The surface this nanobody covers on a bacterial acylphosphatase combines helices and neighbouring loops, with aromatic rings and prolines lying beside charged and polar side chains.

Target sequence: MTRSYHCVVTGKVQGVFFRAWVNDQAVALNLNGWVRNLNDGKIEVLLQGDEAKVAEMRTRLLVGPPLSQVADLKCEWMDYDTEHKGFEIR

Starting nanobody: QLQLVESGGGLVQAGGSMRLSCAASGSISSSIMGWHRQAPGKQRELVAAIFRGGTEYDDSVKGRFTISRDNTKNTVYLQMNSLKVEDTAVYYCARMVTSGFKPEMYWGQGTQVTVSS

This is the structural model for those sequences.
């Protein structure tokens, strides 16, 4: 059973390299999953991998890339059957 | 000290094409590279980004613009097709360095793209 960490990022987070930055950071941390823009201006991130690295990624998401302003970050662990191999932008 | 130098801008008719280049003075293989633009009276906005895992485009240019890079030449390109008057702006090459405590942004000096109707 693969656990996933599902996060929703709120703020000035679209159009600021956020998805590219998340992809870069996740690959650097050997995390799998995906990131996408939501129609309401938020960003959705799914993370799979070592729990310590997932925790580090959460800390980085609170900061975001230089042009962003993260106002809120809501994350939860999920049981998830689908194993992602690699990290992608959707 | 990393430098980014844009080239390829100029005047083009609507419907035309143009290719921008951004030469970096050092390796770009581990960086997030991108293009932003700033139209008169507007804020600088992301156009396209390229990184190890893929590319990203603003919705207004998706399908018309293509970002690419040549890591052996430390150069990033923006191929702009089906240009519209609304694409008129100063285009800036950007590099985000993501190693260390704090990501940093580096910008080129910009190249003017003017699309005439």
């Amino acid at each position: 059973m693969t656990r996933s960490y599902h996060c929703v990022v709120t703020g000035k987070v679209q159009g600021v390299f956020f998805r590219a930055w998340v992809n870069d950071q996740a690959v650097a941390l050997n995390l799998n999953g995906w990131v996408r823009n939501l129609n309401d201006g938020k960003i959705e991130v799914l993370l799979q991998g070592d729990e310590a690295k997932v925790a580090e990624m959460r800390t980085r998401l609170l900061v975001g890339p230089p042009l962003s302003q993260v106002a809120d970050l809501k994350c939860e662990w999920m049981d998830y059957d689908t194993e992602h191999k690699g990290f992608e932008i959707r | 000290q990393l430098q980014l130098v844009e080239s390829g801008g100029g005047l083009v008719q609507a419907g035309g094409s143009m290719r921008l280049s951004c030469a970096a003075s050092g390796s770009i293989s581990s960086s997030i590279m991108g293009w932003h633009r700033q139209a008169p009276g507007k804020q600088r906005e992301l156009v396209a980004a390229i990184f190890r895992g893929g590319t990203e485009y603003d919705d207004s240019v998706k399908g018309r613009f293509t970002i690419s890079r040549d890591n052996t030449k430390n150069t990033v390109y923006l191929q702009m097709n089906s240009l519209k008057v609304e694409d008129t702006a100063v285009y800036y090459c950007a590099r985000m360095v993501t190693s260390g405590f704090k990501p940093e942004m580096y910008w080129g000096q910009g190249t003017q793209v003017t699309v005439s109707s």

All structures and binding effects here come from computation, and none is measured. Residues are numbered sequentially along each chain, without an antibody numbering scheme. Each step makes swaps in the running best nanobody, and they carry forward only where stated.

## Step 1: G34S

Problem: G34 in the binder's CDR1 only grazes target F17. How does the G34S variant bind compared with the starting design?

Solution: It is predicted to bind more weakly. No reliable bound structure emerges, but even serine may be too large for the space beside F17.

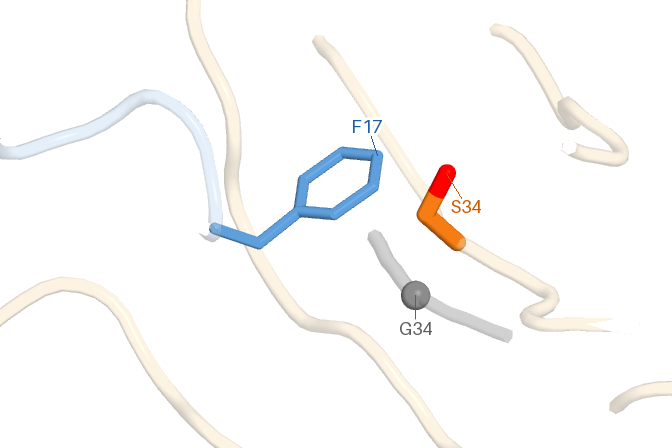
G34S beside target F17, with the old residue gray, the new one orange and the target blue. The close-ups each come from a single predicted structure, whose polar contacts are dashed; the discussion ignores those that don't recur across predictions.

## Step 2: T98N

Problem: T98 in CDR3 hydrogen-bonds to target D24, on a helix. What consequence does T98N have for binding?

Solution: Essentially none is predicted. Asparagine keeps the hydrogen bond and rests against D24, suggesting that either small polar side chain serves.

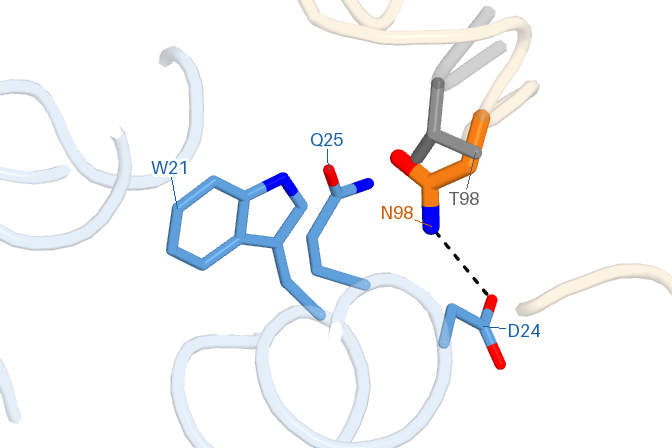
T98N with target W21, D24 and Q25.

## Step 3: M96L+P103I

Problem: In CDR3, M96 contacts target F17, W21, P65 and P66, while P103 meets the same prolines. Would M96L+P103I make the nanobody bind any differently?

Solution: No, predicted binding is about the same. L96 loses P65, while I103 keeps both prolines and adds W21. The hydrophobic patch probably stays similarly covered.

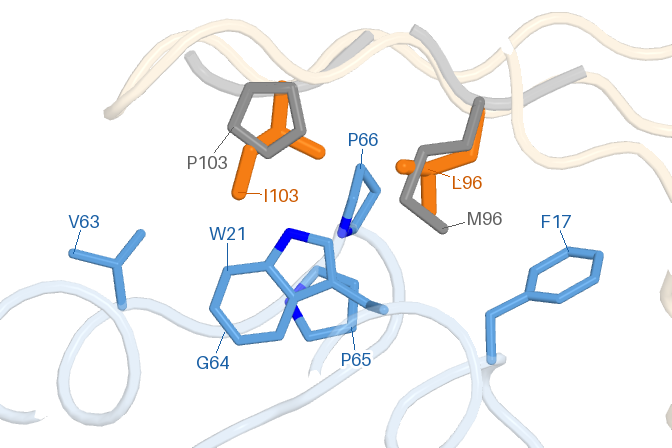
M96L+P103I with target F17, W21, P65 and P66.

## Step 4: T98W

Problem: T98W replaces the threonine that hydrogen-bonds to target D24. How does this variant compare with the running best?

Solution: It binds more weakly in the prediction, with no dependable placement on the target. Since asparagine is tolerated, tryptophan's bulk is the likely difficulty.

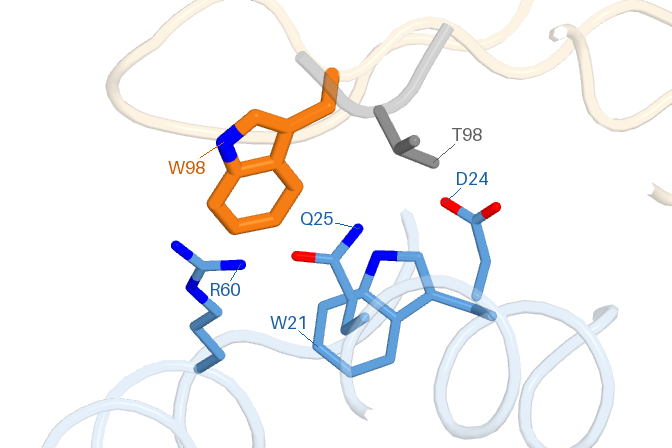
T98W with target W21, D24, Q25 and R60.

## Step 5: P103A

Problem: Binder P103 lies against target P65 and P66. What does P103A do to binding?

Solution: Predicted binding becomes stronger, and P103A joins the running best. Alanine keeps only the P66 contact, so the contacts do not explain the gain. Removing proline's constraint may let CDR3 settle more comfortably.

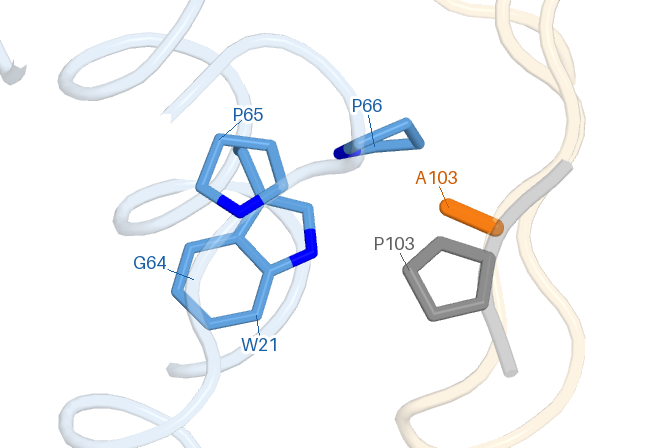
P103A with target W21, G64, P65 and P66.

## Step 6: M96L

Problem: Binder M96 still touches target F17, W21, P65 and P66. With A103 present, would M96L alter binding?

Solution: No, computed binding is essentially unchanged. Leucine gives up P65, and binder R52 gains a salt bridge to target D24. Either hydrophobic side chain seems adequate in this setting.

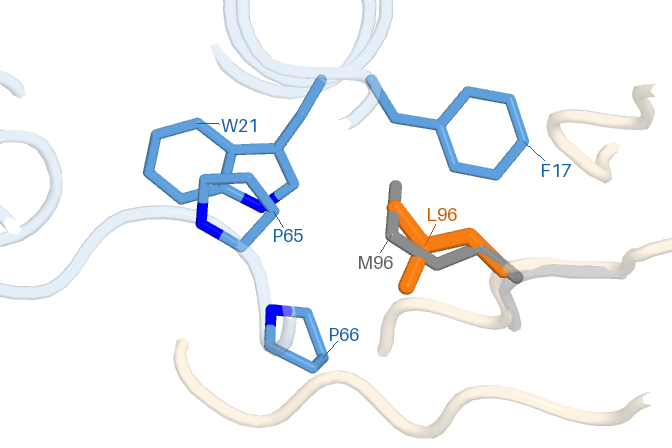
M96L with target F17, W21, P65 and P66.

## Step 7: M105L

Problem: M105 in CDR3 sits against target F17, P66 and L67. How does the M105L variant bind relative to the running best?

Solution: It is expected to bind about as well and is set aside. Leucine reaches the same residues, apparently supplying an equivalent nonpolar surface.

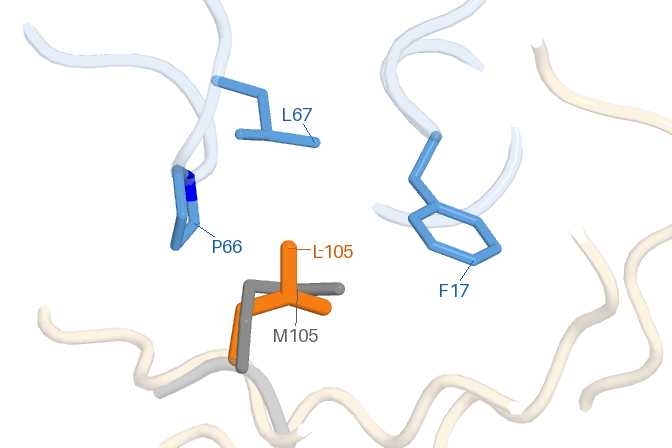
M105L with target F17, P66 and L67.

## Step 8: K102P+M105L

Problem: K102 in CDR3 has no lasting target contact, whereas M105 touches target F17, P66 and L67. What follows from K102P+M105L?

Solution: Modelled binding strengthens, and both swaps carry forward. Neither position changes partners, but binder T98 now nestles against target D24 and makes a backbone hydrogen bond to target Q25, while binder F101 reaches target W21. Because M105L alone is neutral, proline probably drives the gain by shaping the loop, perhaps with leucine's help.

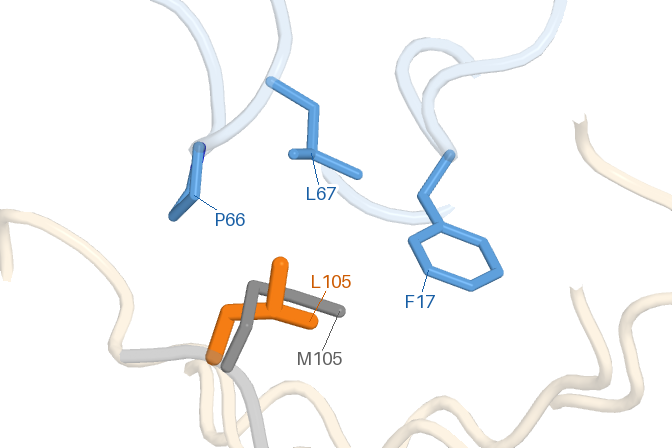
The M105L swap with target F17, P66 and L67.

## Step 9: M96L

Problem: Binder M96 contacts target F17, W21, P65 and P66, now from a loop containing P102 and L105. Would M96L change binding here?

Solution: Yes, it is predicted to be stronger, and L96 is kept. Leucine holds F17, W21 and P66 but loses P65, and binder A103 eases away from P66. These contacts offer no clear explanation. The previously neutral swap may simply fit the altered loop better.

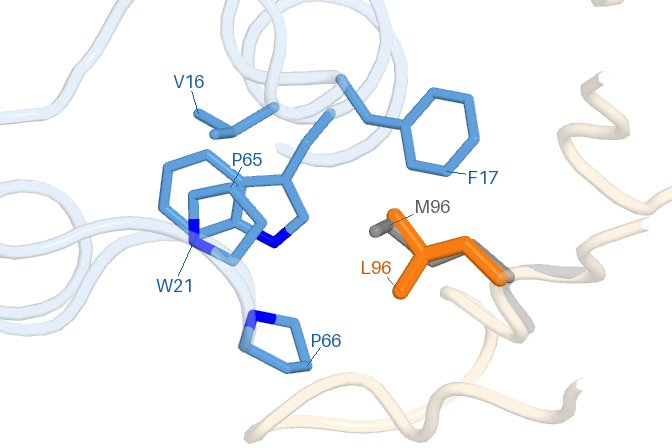
M96L with target V16, F17, W21, P65 and P66.

## Step 10: L96D

Problem: Binder L96 sits among target F17, W21 and P66. How does the L96D variant compare with the running best?

Solution: It is predicted to bind far more weakly, and no trustworthy complex emerges. Burying a carboxylate among nonpolar rings would likely strip away its water without offering a compensating partner.

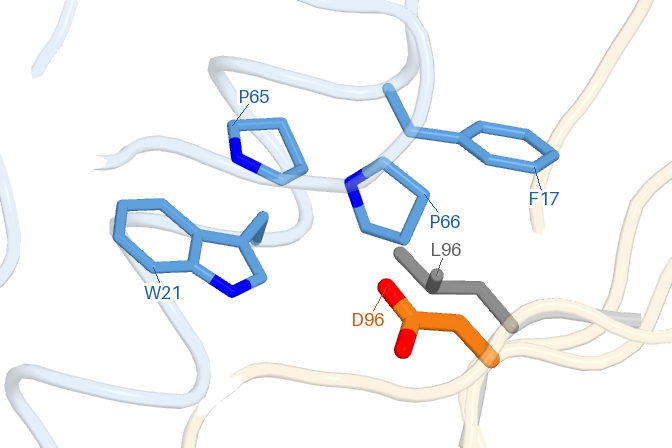
L96D with target F17, W21, P65 and P66.

## Step 11: E56V

Problem: E56 in CDR2 lies along target R19 and forms a salt bridge with it. What effect does E56V have?

Solution: Computed binding becomes weaker. Valine touches target R19 and I89, and binder F51 gains target N23, but the salt bridge goes, as does binder T98's backbone bond to target Q25. The added packing apparently cannot replace the charge pairing.

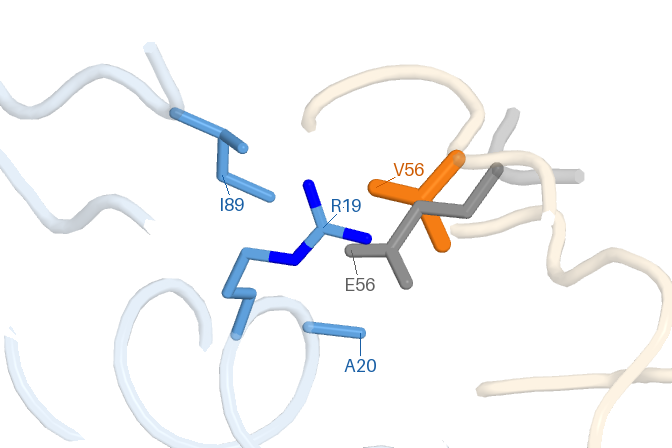
E56V with target R19, A20 and I89.

## Step 12: L96I

Problem: Binder L96 touches target F17, W21 and P66. Would L96I leave the nanobody binding any differently?

Solution: Yes, far more weakly in the prediction. Isoleucine keeps F17 and P66 but loses W21, although binder A103 regains P66. Branching closer to the backbone probably gives it a shape less suited to this pocket than leucine or methionine.

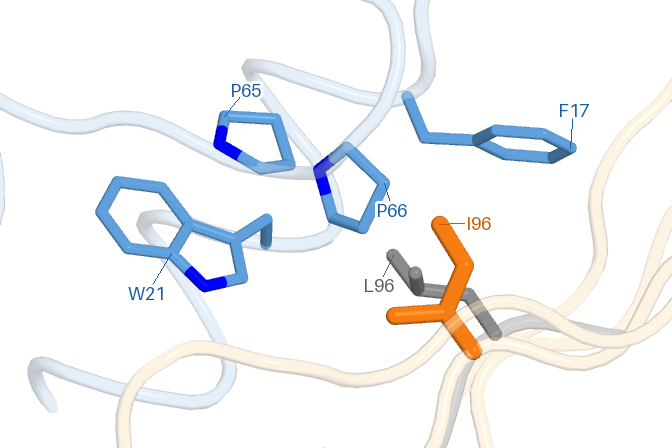
L96I with target F17, W21, P65 and P66.

## Step 13: T98V+F101W

Problem: In CDR3, T98 hydrogen-bonds to target D24 and Q25, and F101 contacts target W21, R60 and V63. How does T98V+F101W bind compared with the running best?

Solution: It is expected to bind much more weakly. V98 touches D24 but makes neither hydrogen bond, W101 keeps phenylalanine's partners, and binder I32 loses D24. Losing threonine's hydroxyl is a plausible cause, though the larger ring could contribute.

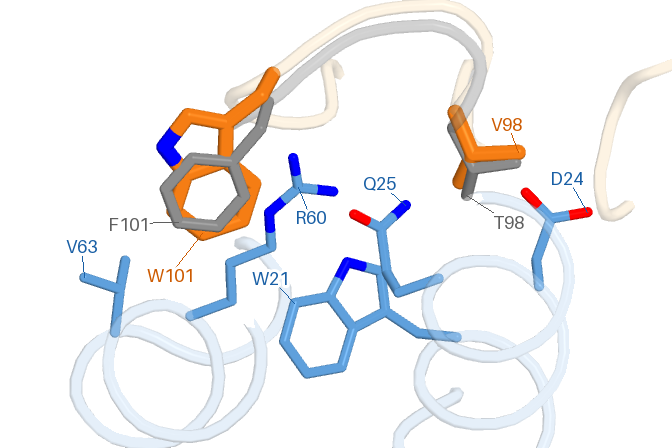
T98V+F101W with target W21, D24, Q25, R60 and V63.

## Step 14: R52T+T98R+F101L

Problem: R52 in CDR2 skims target N23 and V27. Binder T98 bonds to target D24 and Q25, and binder F101 meets target W21, R60 and V63. What consequence does R52T+T98R+F101L have?

Solution: Predicted binding becomes far weaker. T52 brushes N23, and R98 forms a salt bridge with D24 but loses Q25. L101 loses W21, and binder L96 loses target F17. The new charge pair seemingly cannot offset the disturbed packing, but no single swap can be blamed.

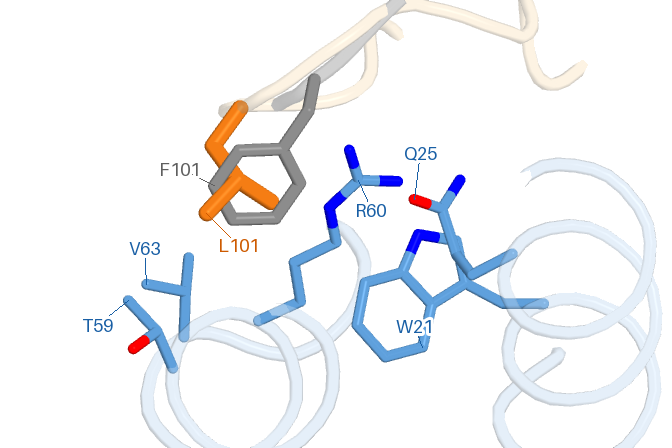
F101L with target W21, Q25, T59, R60 and V63.

## Step 15: S31D+S99A+E104D

Problem: S31 in CDR1 and S99 and E104 in CDR3 make no persistent target contact. Would S31D+S99A+E104D affect binding?

Solution: Yes, modelled binding is stronger, and all three swaps enter the running best. The new residues also lack stable contacts, while binder I32 and E56 lose packing against target D24 and R19, respectively. The contacts leave the gain unexplained; loop shape or overall charge may contribute.

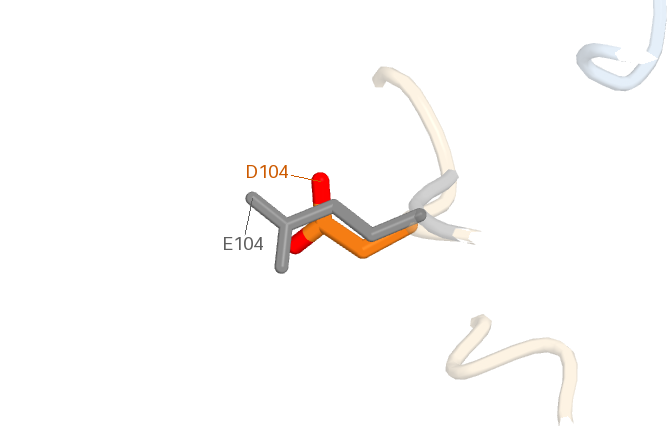
E104D, with no target residue close enough to be drawn.

## Step 16: F51I+F101Y+A103M

Problem: F51 in CDR2 contacts target A20 and I89. Binder F101 meets target W21, R60 and V63, and binder A103 grazes target W21 and P66. How does F51I+F101Y+A103M compare with the running best?

Solution: It is predicted to bind far more weakly. I51 trades I89 for target N23, Y101 keeps only R60, and M103 reaches target W21 and Q25. Binder I32 and E56 regain contacts, but binder L96 loses target F17 and binder T98 its bond to Q25. Together, the swaps may unseat CDR3.

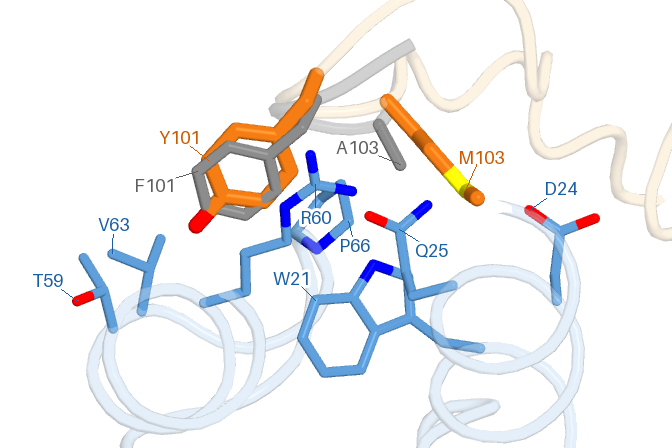
F101Y+A103M with target W21, Q25, R60, V63 and P66.

## Step 17: R52P+D104E

Problem: Binder R52 lightly brushes target N23 and V27, while binder D104 has no regular target partner. What does R52P+D104E do to binding?

Solution: Computed binding becomes much weaker. P52 makes no lasting contact and E104 skims target P66. Binder E56 and L105 gain packing against target R19 and F17, respectively, but binder T98 loses its bond to target Q25. Proline may distort CDR2, although its effect is not isolated.

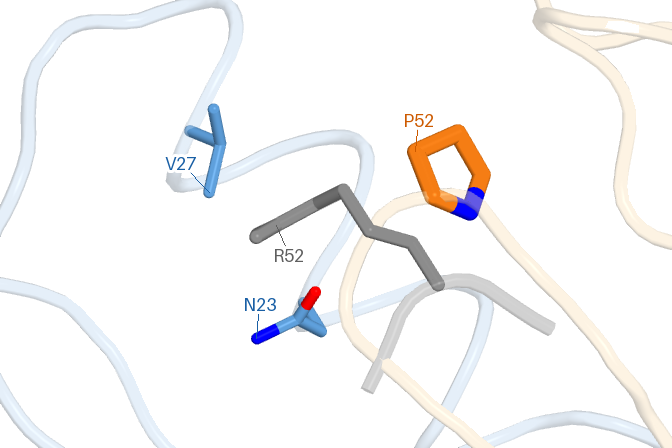
R52P with target N23 and V27.

## Step 18: I32Y

Problem: I32 in CDR1 rests against target F17, A20 and W21. Would I32Y change how the nanobody binds?

Solution: Yes, it is expected to bind far more weakly. Tyrosine retains F17 and A20 but loses W21, suggesting that its long, flat side chain fits poorly where compact isoleucine sits.

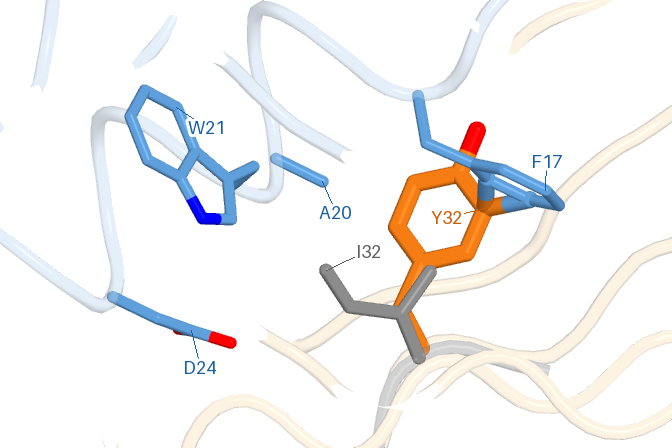
I32Y with target F17, A20, W21 and D24.

## What this target wants

The overall best is the design from step 15, carrying S31D+M96L+S99A+K102P+P103A+E104D+M105L. It is predicted to bind far better than the start, with a confidently modelled interface.

Final nanobody: QLQLVESGGGLVQAGGSMRLSCAASGSISSDIMGWHRQAPGKQRELVAAIFRGGTEYDDSVKGRFTISRDNTKNTVYLQMNSLKVEDTAVYYCARLVTAGFPADLYWGQGTQVTVSS

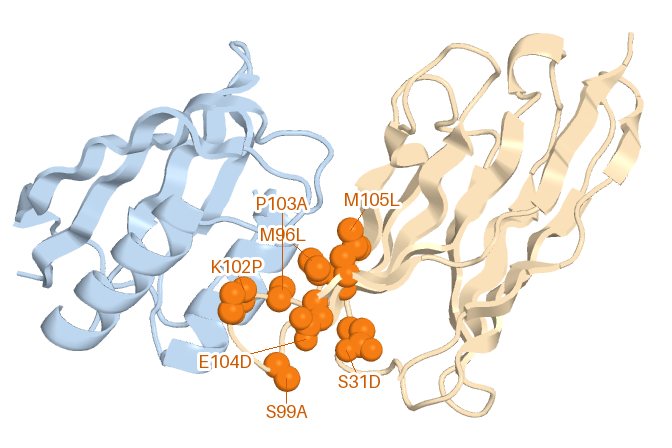
The final complex, with the target pale blue, the binder pale orange and side chains that differ from the start as orange spheres.

The predictions favor a closely fitted, largely nonpolar surface over target F17, W21, P66 and L67. Binder I32, L96 and F101 all reach W21, and every variant in which one of them loses that contact fares far worse. Position 96 does best with leucine in the final loop, while 105 accepts leucine or methionine. Binder H36, L46, A49 and A94 surround target F17, and binder W107 covers target L67, though none of these is varied. Binder F51 extends the interface to target A20 and I89.

Beside this patch, the predictions favor glutamate at binder position 56 to pair with target R19, and a small hydrogen-bonding side chain at 98 for target D24. They also favor proline at 102 and alanine at 103, probably for the shape these give CDR3.

They disfavor aspartate or isoleucine at 96, bulky rings at 32 and 98, valine at 56 and even a small serine at 34. Proline at 52 and replacements for F101 also warrant caution, though these appear only alongside other swaps.